Mutating a minibinder against a YbgC/FadM thioesterase

The target is a YbgC/FadM family acyl-CoA thioesterase from a Pseudomonadota bacterium: MTNNFKYRIYFEDTDAGGIVYYANYLKFYERARTDFLRSKGISQQQLAIKENLGFVVRRCGIEYISSARLDDEIEVSVVIKEISFTIIKIYQEISIDKKILSTIEVDLVAIDTKKHSPKKISQNLKKLLNV

The starting binder has 68 residues: MNMTREEREAIAERLLDEAEPLDEEGDEDIYNLGWAIMDVDLDSTEAVLAQAEENARVIARVVERRAQ

Predicted complex (target, then binder):
């Protein structure tokens, strides 16, 4: 299954107490979304270059349930909940050994990377996302 | 009015298609219109129709301004 991705926590991810700094959870969620797209054959760099298409986070809601620590190996899930004509709604979890540490709901908006305005998500892209 | 969600989304998509060719760098009216279309409540027929009226007003204003 290509909707779960593993990352190891390094010193740069932690504060002085060896616990992941809360903002870095967003970084791991973003890496997982990038790896998910790559697993579907989608390069965000190529979308920007060839189609002037990018994605930005319009909103997210994150829950911090328990801490990840130095040298932990976290799993980050990616689940597409809905795709509209411009928005992809995504749910993700961070876990260790099936214990959930954090959850997030993310709204991604498709944009034109030169104009920075909303852009339609093509039917081809929807098919690649298997939705 | 008894539109389906799919019909409301098709209207919103057409509104974006109508605004997109007018989206010139530095034109805040069309830029803001694009984001308003993206934000429209697709579960509300009234919201979608109101957005269509707003599109018409904004586009008319922009076209008139550009003719001067």
């Amino acid at each position: 299954m290509t909707n779960n991705f593993k990352y190891r926590i390094y010193f740069e991810d932690t504060d002085a107490g060896g616990i992941v700094y809360y903002a870095n959870y967003l970084k791991f969620y973003e890496r997982a979304r990038t790896d998910f797209l790559r697993s579907k054959g989608i390069s965000q760099q190529q979308l920007a270059i060839k189609e002037n298409l990018g994605f930005v986070v319009r909103r997210c809601g994150i829950e911090y349930i328990s801490s990840a620590r130095l040298d932990d190996e976290i799993e980050v899930s990616v689940v597409i909940k809905e795709i509209s004509f411009t928005i992809i709604k995504i749910y993700q979890e961070i876990s260790i050994d099936k214990k959930i540490l954090s959850t997030i709901e993310v709204d991604l908006v498709a944009i034109d990377t030169k104009k920075h305005s909303p852009k339609k998500i093509s039917q081809n892209l929807k098919k690649l996302l298997n939705v | 009015m008894n539109m389906t969600r799919e019909e409301r989304e098709a209207i919103a998509e057409r509104l974006l298609d109508e605004a997109e060719p007018l989206d010139e760098e530095g034109d805040e009216d069309i830029y803001n219109l694009g984001w308003a279309i993206m934000d429209v409540d697709l579960d509300s027929t009234e919201a979608v129709l109101a957005q269509a009226e707003e599109n018409a007003r904004v586009i008319a204003r922009v076209v008139e301004r550009r003719a001067q």

The site combines target strand residues, including R58, R59, E82, I87, V109 and I111, with loops at S84 to T86 and K115 to K120. The binder meets it with two helices and adjoining loops. Nothing here is measured: all structures and effects on binding are computed. Each candidate is made from, and compared with, the best design so far, called the parent.

1. Y31→M. The tyrosine, in binder helix 2, hydrogen-bonds to the backbone of target H116 and rests against S117. Predicted binding is essentially unchanged, and the parent stays. Methionine touches both residues without the hydrogen bond, and binder E20 loses its salt bridge to target K115, so neither interaction seems essential.

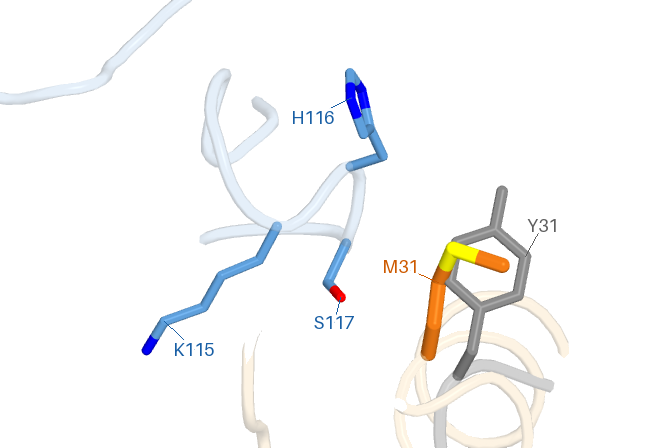
Y31→M beside target K115, H116 and S117, with the old side chain gray, the new one orange and the target blue. Throughout, dashed lines are the polar contacts of just the one model drawn; some don't hold up in repeat predictions, and the text doesn't count them.

2. E13→D + D39→F. In helix 1, E13 lies against target F85 and forms a salt bridge with K120; in helix 2, D39 pairs with target R58. Computed binding goes down, and no reliable pose emerges. Shortening one acid and removing the other may weaken both charge pairs.

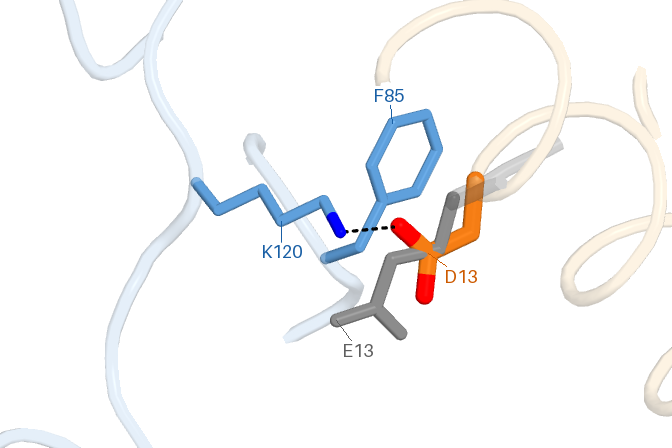
E13→D with target F85 and K120.

3. M38→A. This helix 2 methionine reaches target R58, I87, V109 and P118. Predicted binding is stronger, and the candidate becomes the parent. Alanine touches only P118, so the gain does not come from added contact here. Perhaps a small side chain lets the helix settle more comfortably.

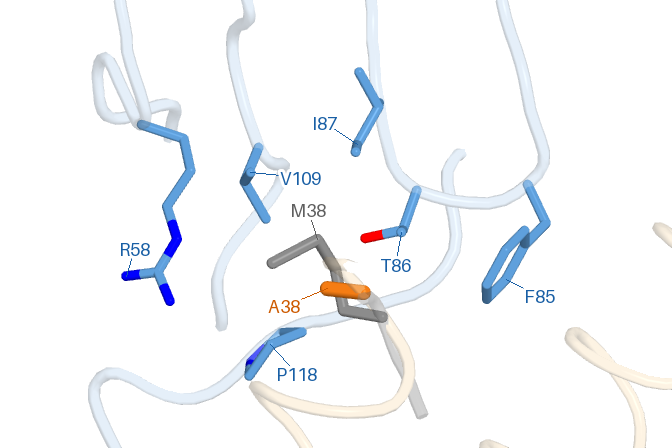
M38→A among target R58, I87, V109 and P118.

4. G34→P + I37→F. Both sit in helix 2, where G34 grazes target P118 and I37 leans on F85. The pair is computed to be very unfavorable, with no dependable pose. Proline could disrupt the helix and phenylalanine could crowd F85, but their effects cannot be separated.

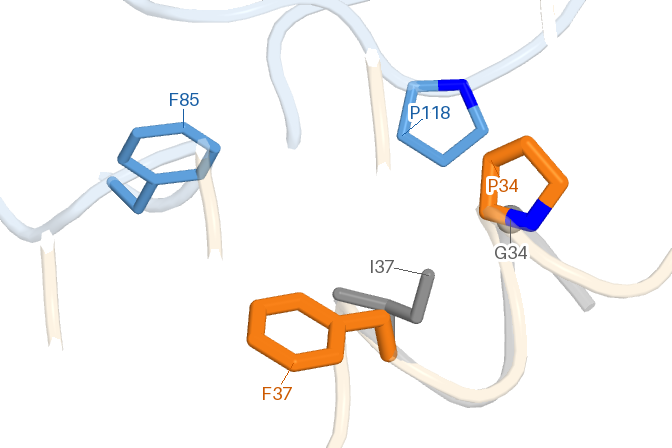
G34→P + I37→F near target F85 and P118.

5. D39→E. The aspartate forms a salt bridge with target R58. Computed binding holds about level, and the parent is retained. Glutamate keeps the bridge, while binder A38 gains contact with target T86 and binder W35 loses a hydrogen bond to the target H116 backbone. Either acid appears to serve here.

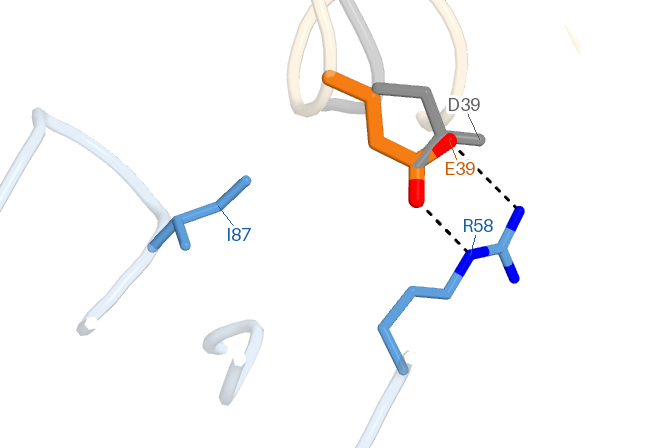
D39→E with target R58 and I87.

6. D39→N. The same partner of target R58 now keeps its size but loses its charge. Predicted binding is weaker. Asparagine still hydrogen-bonds to the arginine, but the salt bridge is gone, as is binder W35's contact with R58. Together with the glutamate result, this suggests that the negative charge matters.

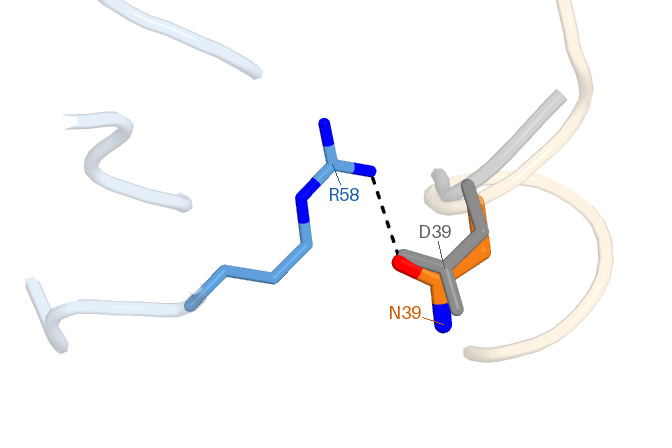
D39→N facing target R58.

7. R5→Y + I37→L. R5, early in helix 1, pairs with target E82, and I37 contacts target F85. Computed binding drops sharply, and the binder cannot be placed with confidence. Tyrosine gives up the charge pair and leucine reshapes a hydrophobic contact; either could be responsible.

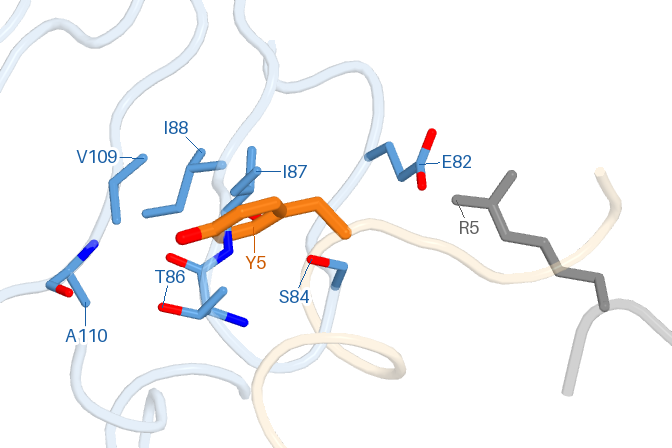
R5→Y laid onto the parent's pose, near target E82, S84 and I88.

8. E13→R + L42→P. E13 contacts target F85 and K120, while L42, in the loop after helix 2, also touches F85. Predicted binding is much weaker, without a trustworthy pose. Arginine would put a positive charge beside K120 and proline could distort the loop, two plausible but unseparated costs.

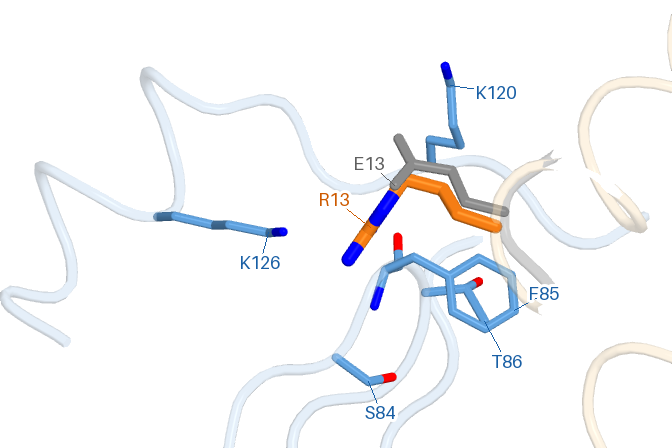
E13→R laid onto the parent's pose, near target F85, K120 and K126.

9. E13→D + G34→F. E13 spans target F85 and K120, and G34 only brushes P118. The combination is computed to be unfavorable. Aspartate keeps the K120 bridge but no longer reaches F85, while phenylalanine covers S117 and P118. Lost F85 contact may outweigh that gain, or the new ring may fit poorly.

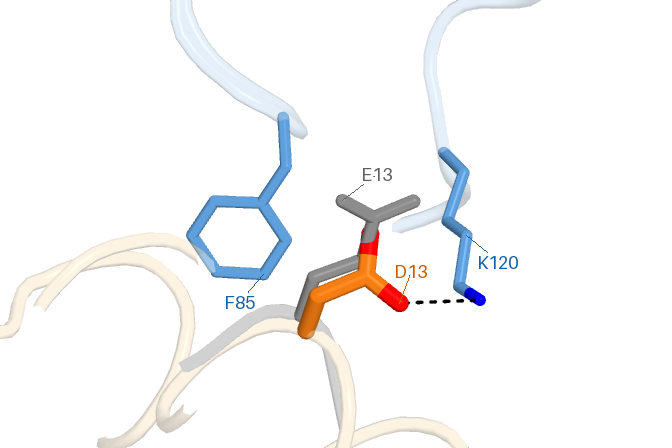
E13→D beside target F85 and K120.

10. E9→N + Y31→M. E9, in helix 1, lies along target S84 and F85 and hydrogen-bonds to the F85 backbone; Y31 now touches just S117. Computed binding goes up, and both mutations enter the parent. Asparagine preserves the glutamate's contacts, methionine skims target K115 to S117, and binder L16 gains contact with K120. Y31→M was neutral earlier, which points tentatively to the shorter, uncharged N9, although that was in a different parent.

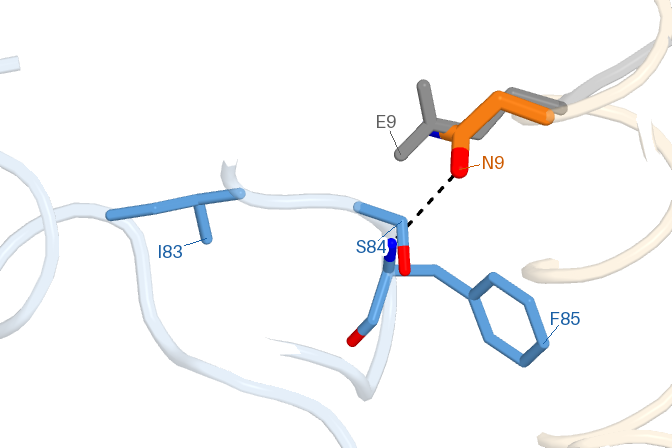
E9→N against target I83, S84 and F85.

11. R5→H + G34→M. R5 has its salt bridge to target E82, and G34 scarcely reaches P118. The pair is computed to be favorable and is carried forward. Histidine hydrogen-bonds to E82, methionine lies across S117 and P118, and binder L42 gains contact with F85. A flexible side chain may fill the space glycine left, but neither mutation is tested alone.

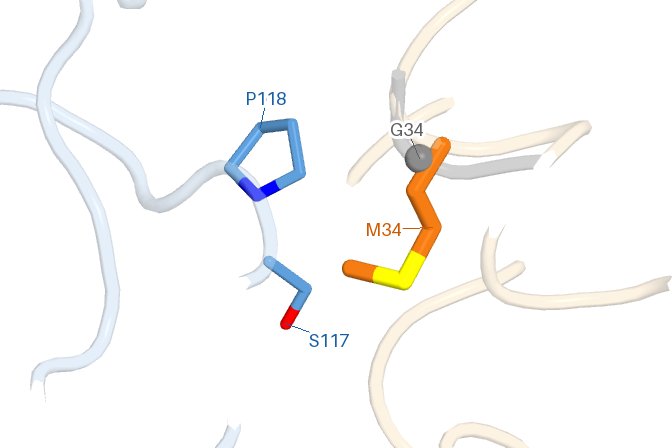
G34→M over target S117 and P118.

12. N9→M + L16→Y. N9 holds the target F85 backbone and touches S84; L16, in helix 1, nestles among F85, P118, K119 and K120. Predicted binding is weaker. Tyrosine adds hydrogen bonds to the P118 and K120 backbones, but methionine retains only S84 and binder L42 leaves F85. The new bonds may not repay what is lost around F85.

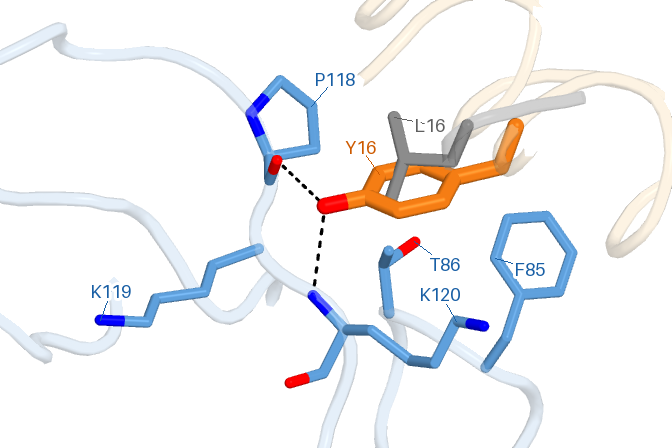
L16→Y among target F85, T86, P118, K119 and K120.

13. L16→D + D23→Y. L16 bridges the two target loops, and D23, in the loop between binder helices 1 and 2, hydrogen-bonds to target S117. Computed binding falls. D16 touches only F85, and Y23 finds no lasting partner. A short, charged side chain probably replaces leucine poorly, though the lost hydrogen bond may contribute.

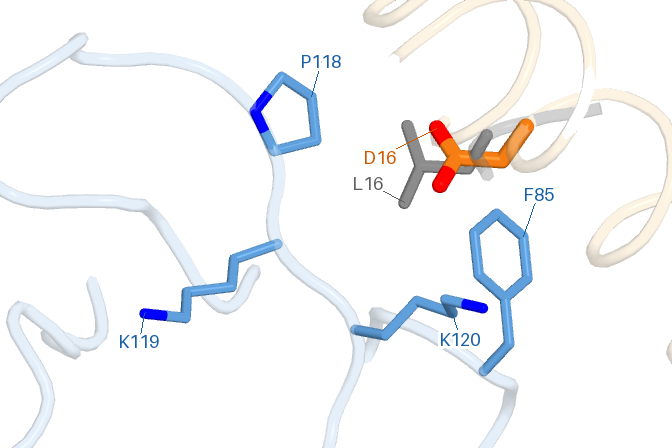
L16→D with target F85, P118, K119 and K120.

14. D17→V. This helix 1 aspartate lies against target K120 and forms a salt bridge with it. Predicted binding scarcely moves, and the parent stands. Valine hardly reaches the lysine, and binder M31 loses target H116 and S117. The bridge looks dispensable, perhaps because binder E13 also pairs with K120.

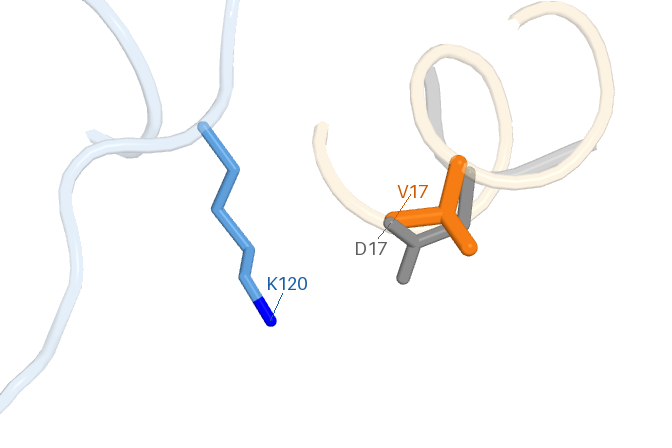
D17→V next to target K120.

15. D23→S + A38→P. D23 hydrogen-bonds to target S117, and A38 sits against P118. Together these are computed to be unfavorable. Serine bonds to K115 instead, and proline adds contacts with T86, I87 and V109, while binder M34 loses P118. Proline may strain helix 2, although the serine could share the blame.

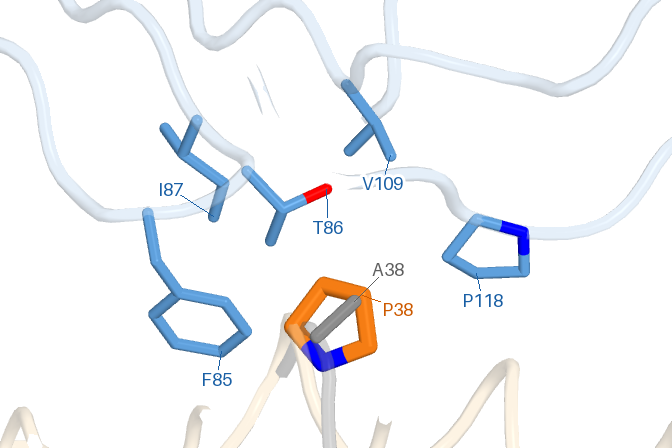
A38→P among target T86, I87, V109 and P118.

16. N9→A + D39→E. N9 contacts target S84 and bonds to the F85 backbone; in this parent, D39 pairs with both R58 and R59. Computed binding goes down steeply. Alanine makes only glancing contact with F85, glutamate bridges R58 alone, and binder H5 loses target E82. Since D39→E was tolerated before, N9→A is the likelier cause, but losing R59 may also count.

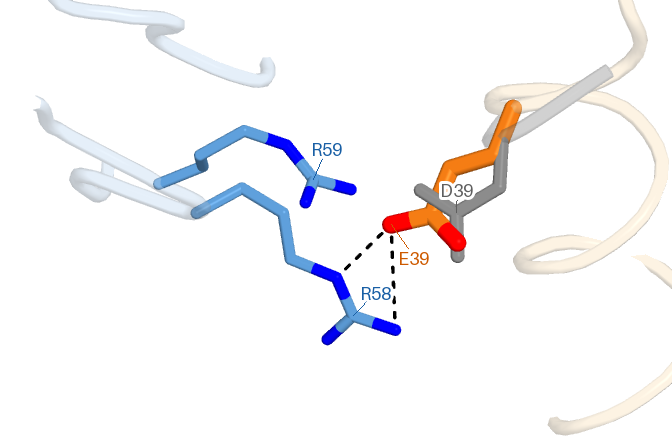
D39→E with target R58 and R59.

17. L16→N. The leucine touches target F85 and P118 through K120. Predicted binding is weaker with this single mutation. Asparagine keeps only F85, and binder N9 loses its hold on S84 and F85. The leucine's hydrophobic bulk probably both links the target loops and helps seat helix 1.

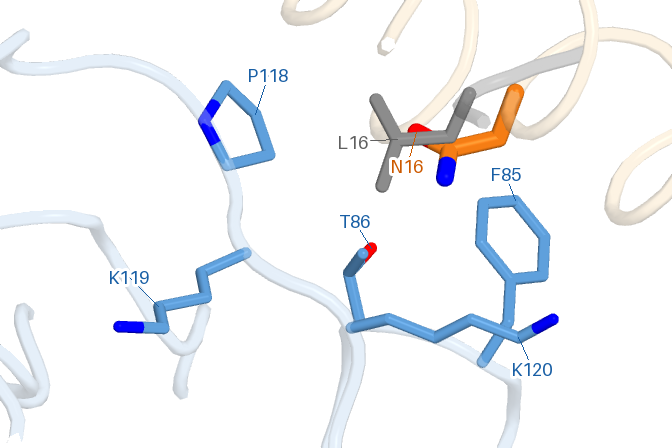
L16→N near target F85, P118, K119 and K120.

18. H5→Y + A38→Y. H5 hydrogen-bonds to target E82, and A38 touches P118. The result is computed to be strongly unfavorable. Y5 has no stable partner. Y38 reaches T86, V109 and P118 and bonds to the K119 backbone, but binder N9 loses its F85 hydrogen bond and binder L16 loses P118. Bulk at 38 may displace helix 1, compounding the loss of E82.

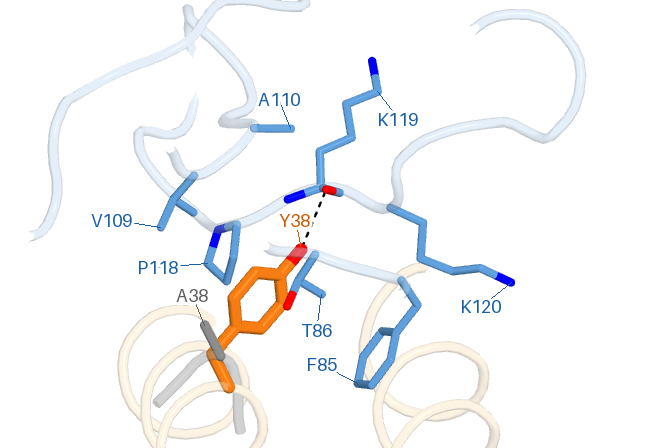
A38→Y among target T86, V109, P118 and K119.

The best design is candidate 11, carrying R5→H + E9→N + Y31→M + G34→M + M38→A. Its predicted binding is much stronger than the starting binder's, and its interface is modelled with confidence: MNMTHEERNAIAERLLDEAEPLDEEGDEDIMNLMWAIADVDLDSTEAVLAQAEENARVIARVVERRAQ

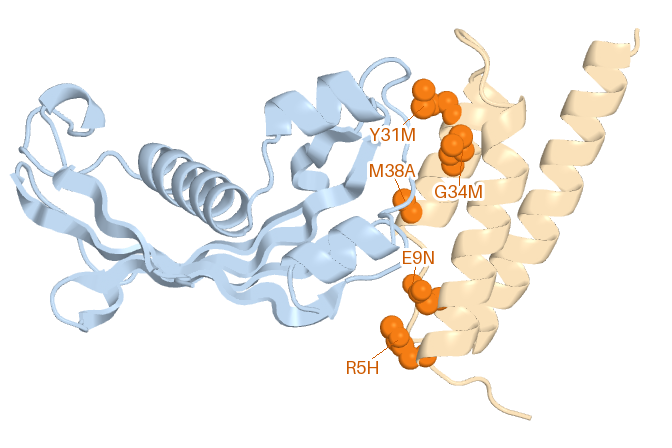
The final complex, with the target pale blue, the binder pale orange and side chains that differ from the start as orange spheres.

The predictions favor a binder that surrounds target F85 and fits closely against P118. Binder A12, E13, L16, I37 and L42 gather around F85, with leucine preferred at 16 and a polar side chain at 9, here asparagine, bonding to the F85 backbone. M34 and a small residue at 38 meet P118, while W35, never varied, covers target R58, V109, I111 and P118.

Around this center, the predictions favor an acid at binder 39 for target R58 and R59, glutamate at 13 for K120, and a hydrogen-bond donor such as histidine at 5 for E82. Binder positions 17 and 31 look more forgiving. The clearest things to avoid are a neutral residue at 39 and a short polar one at 16. Proline in helix 2, bulk at 38, tyrosine at 5 and replacements for I37 also look unfavorable, though much of that evidence comes from paired mutations. Extra contacts alone do not ensure stronger predicted binding here.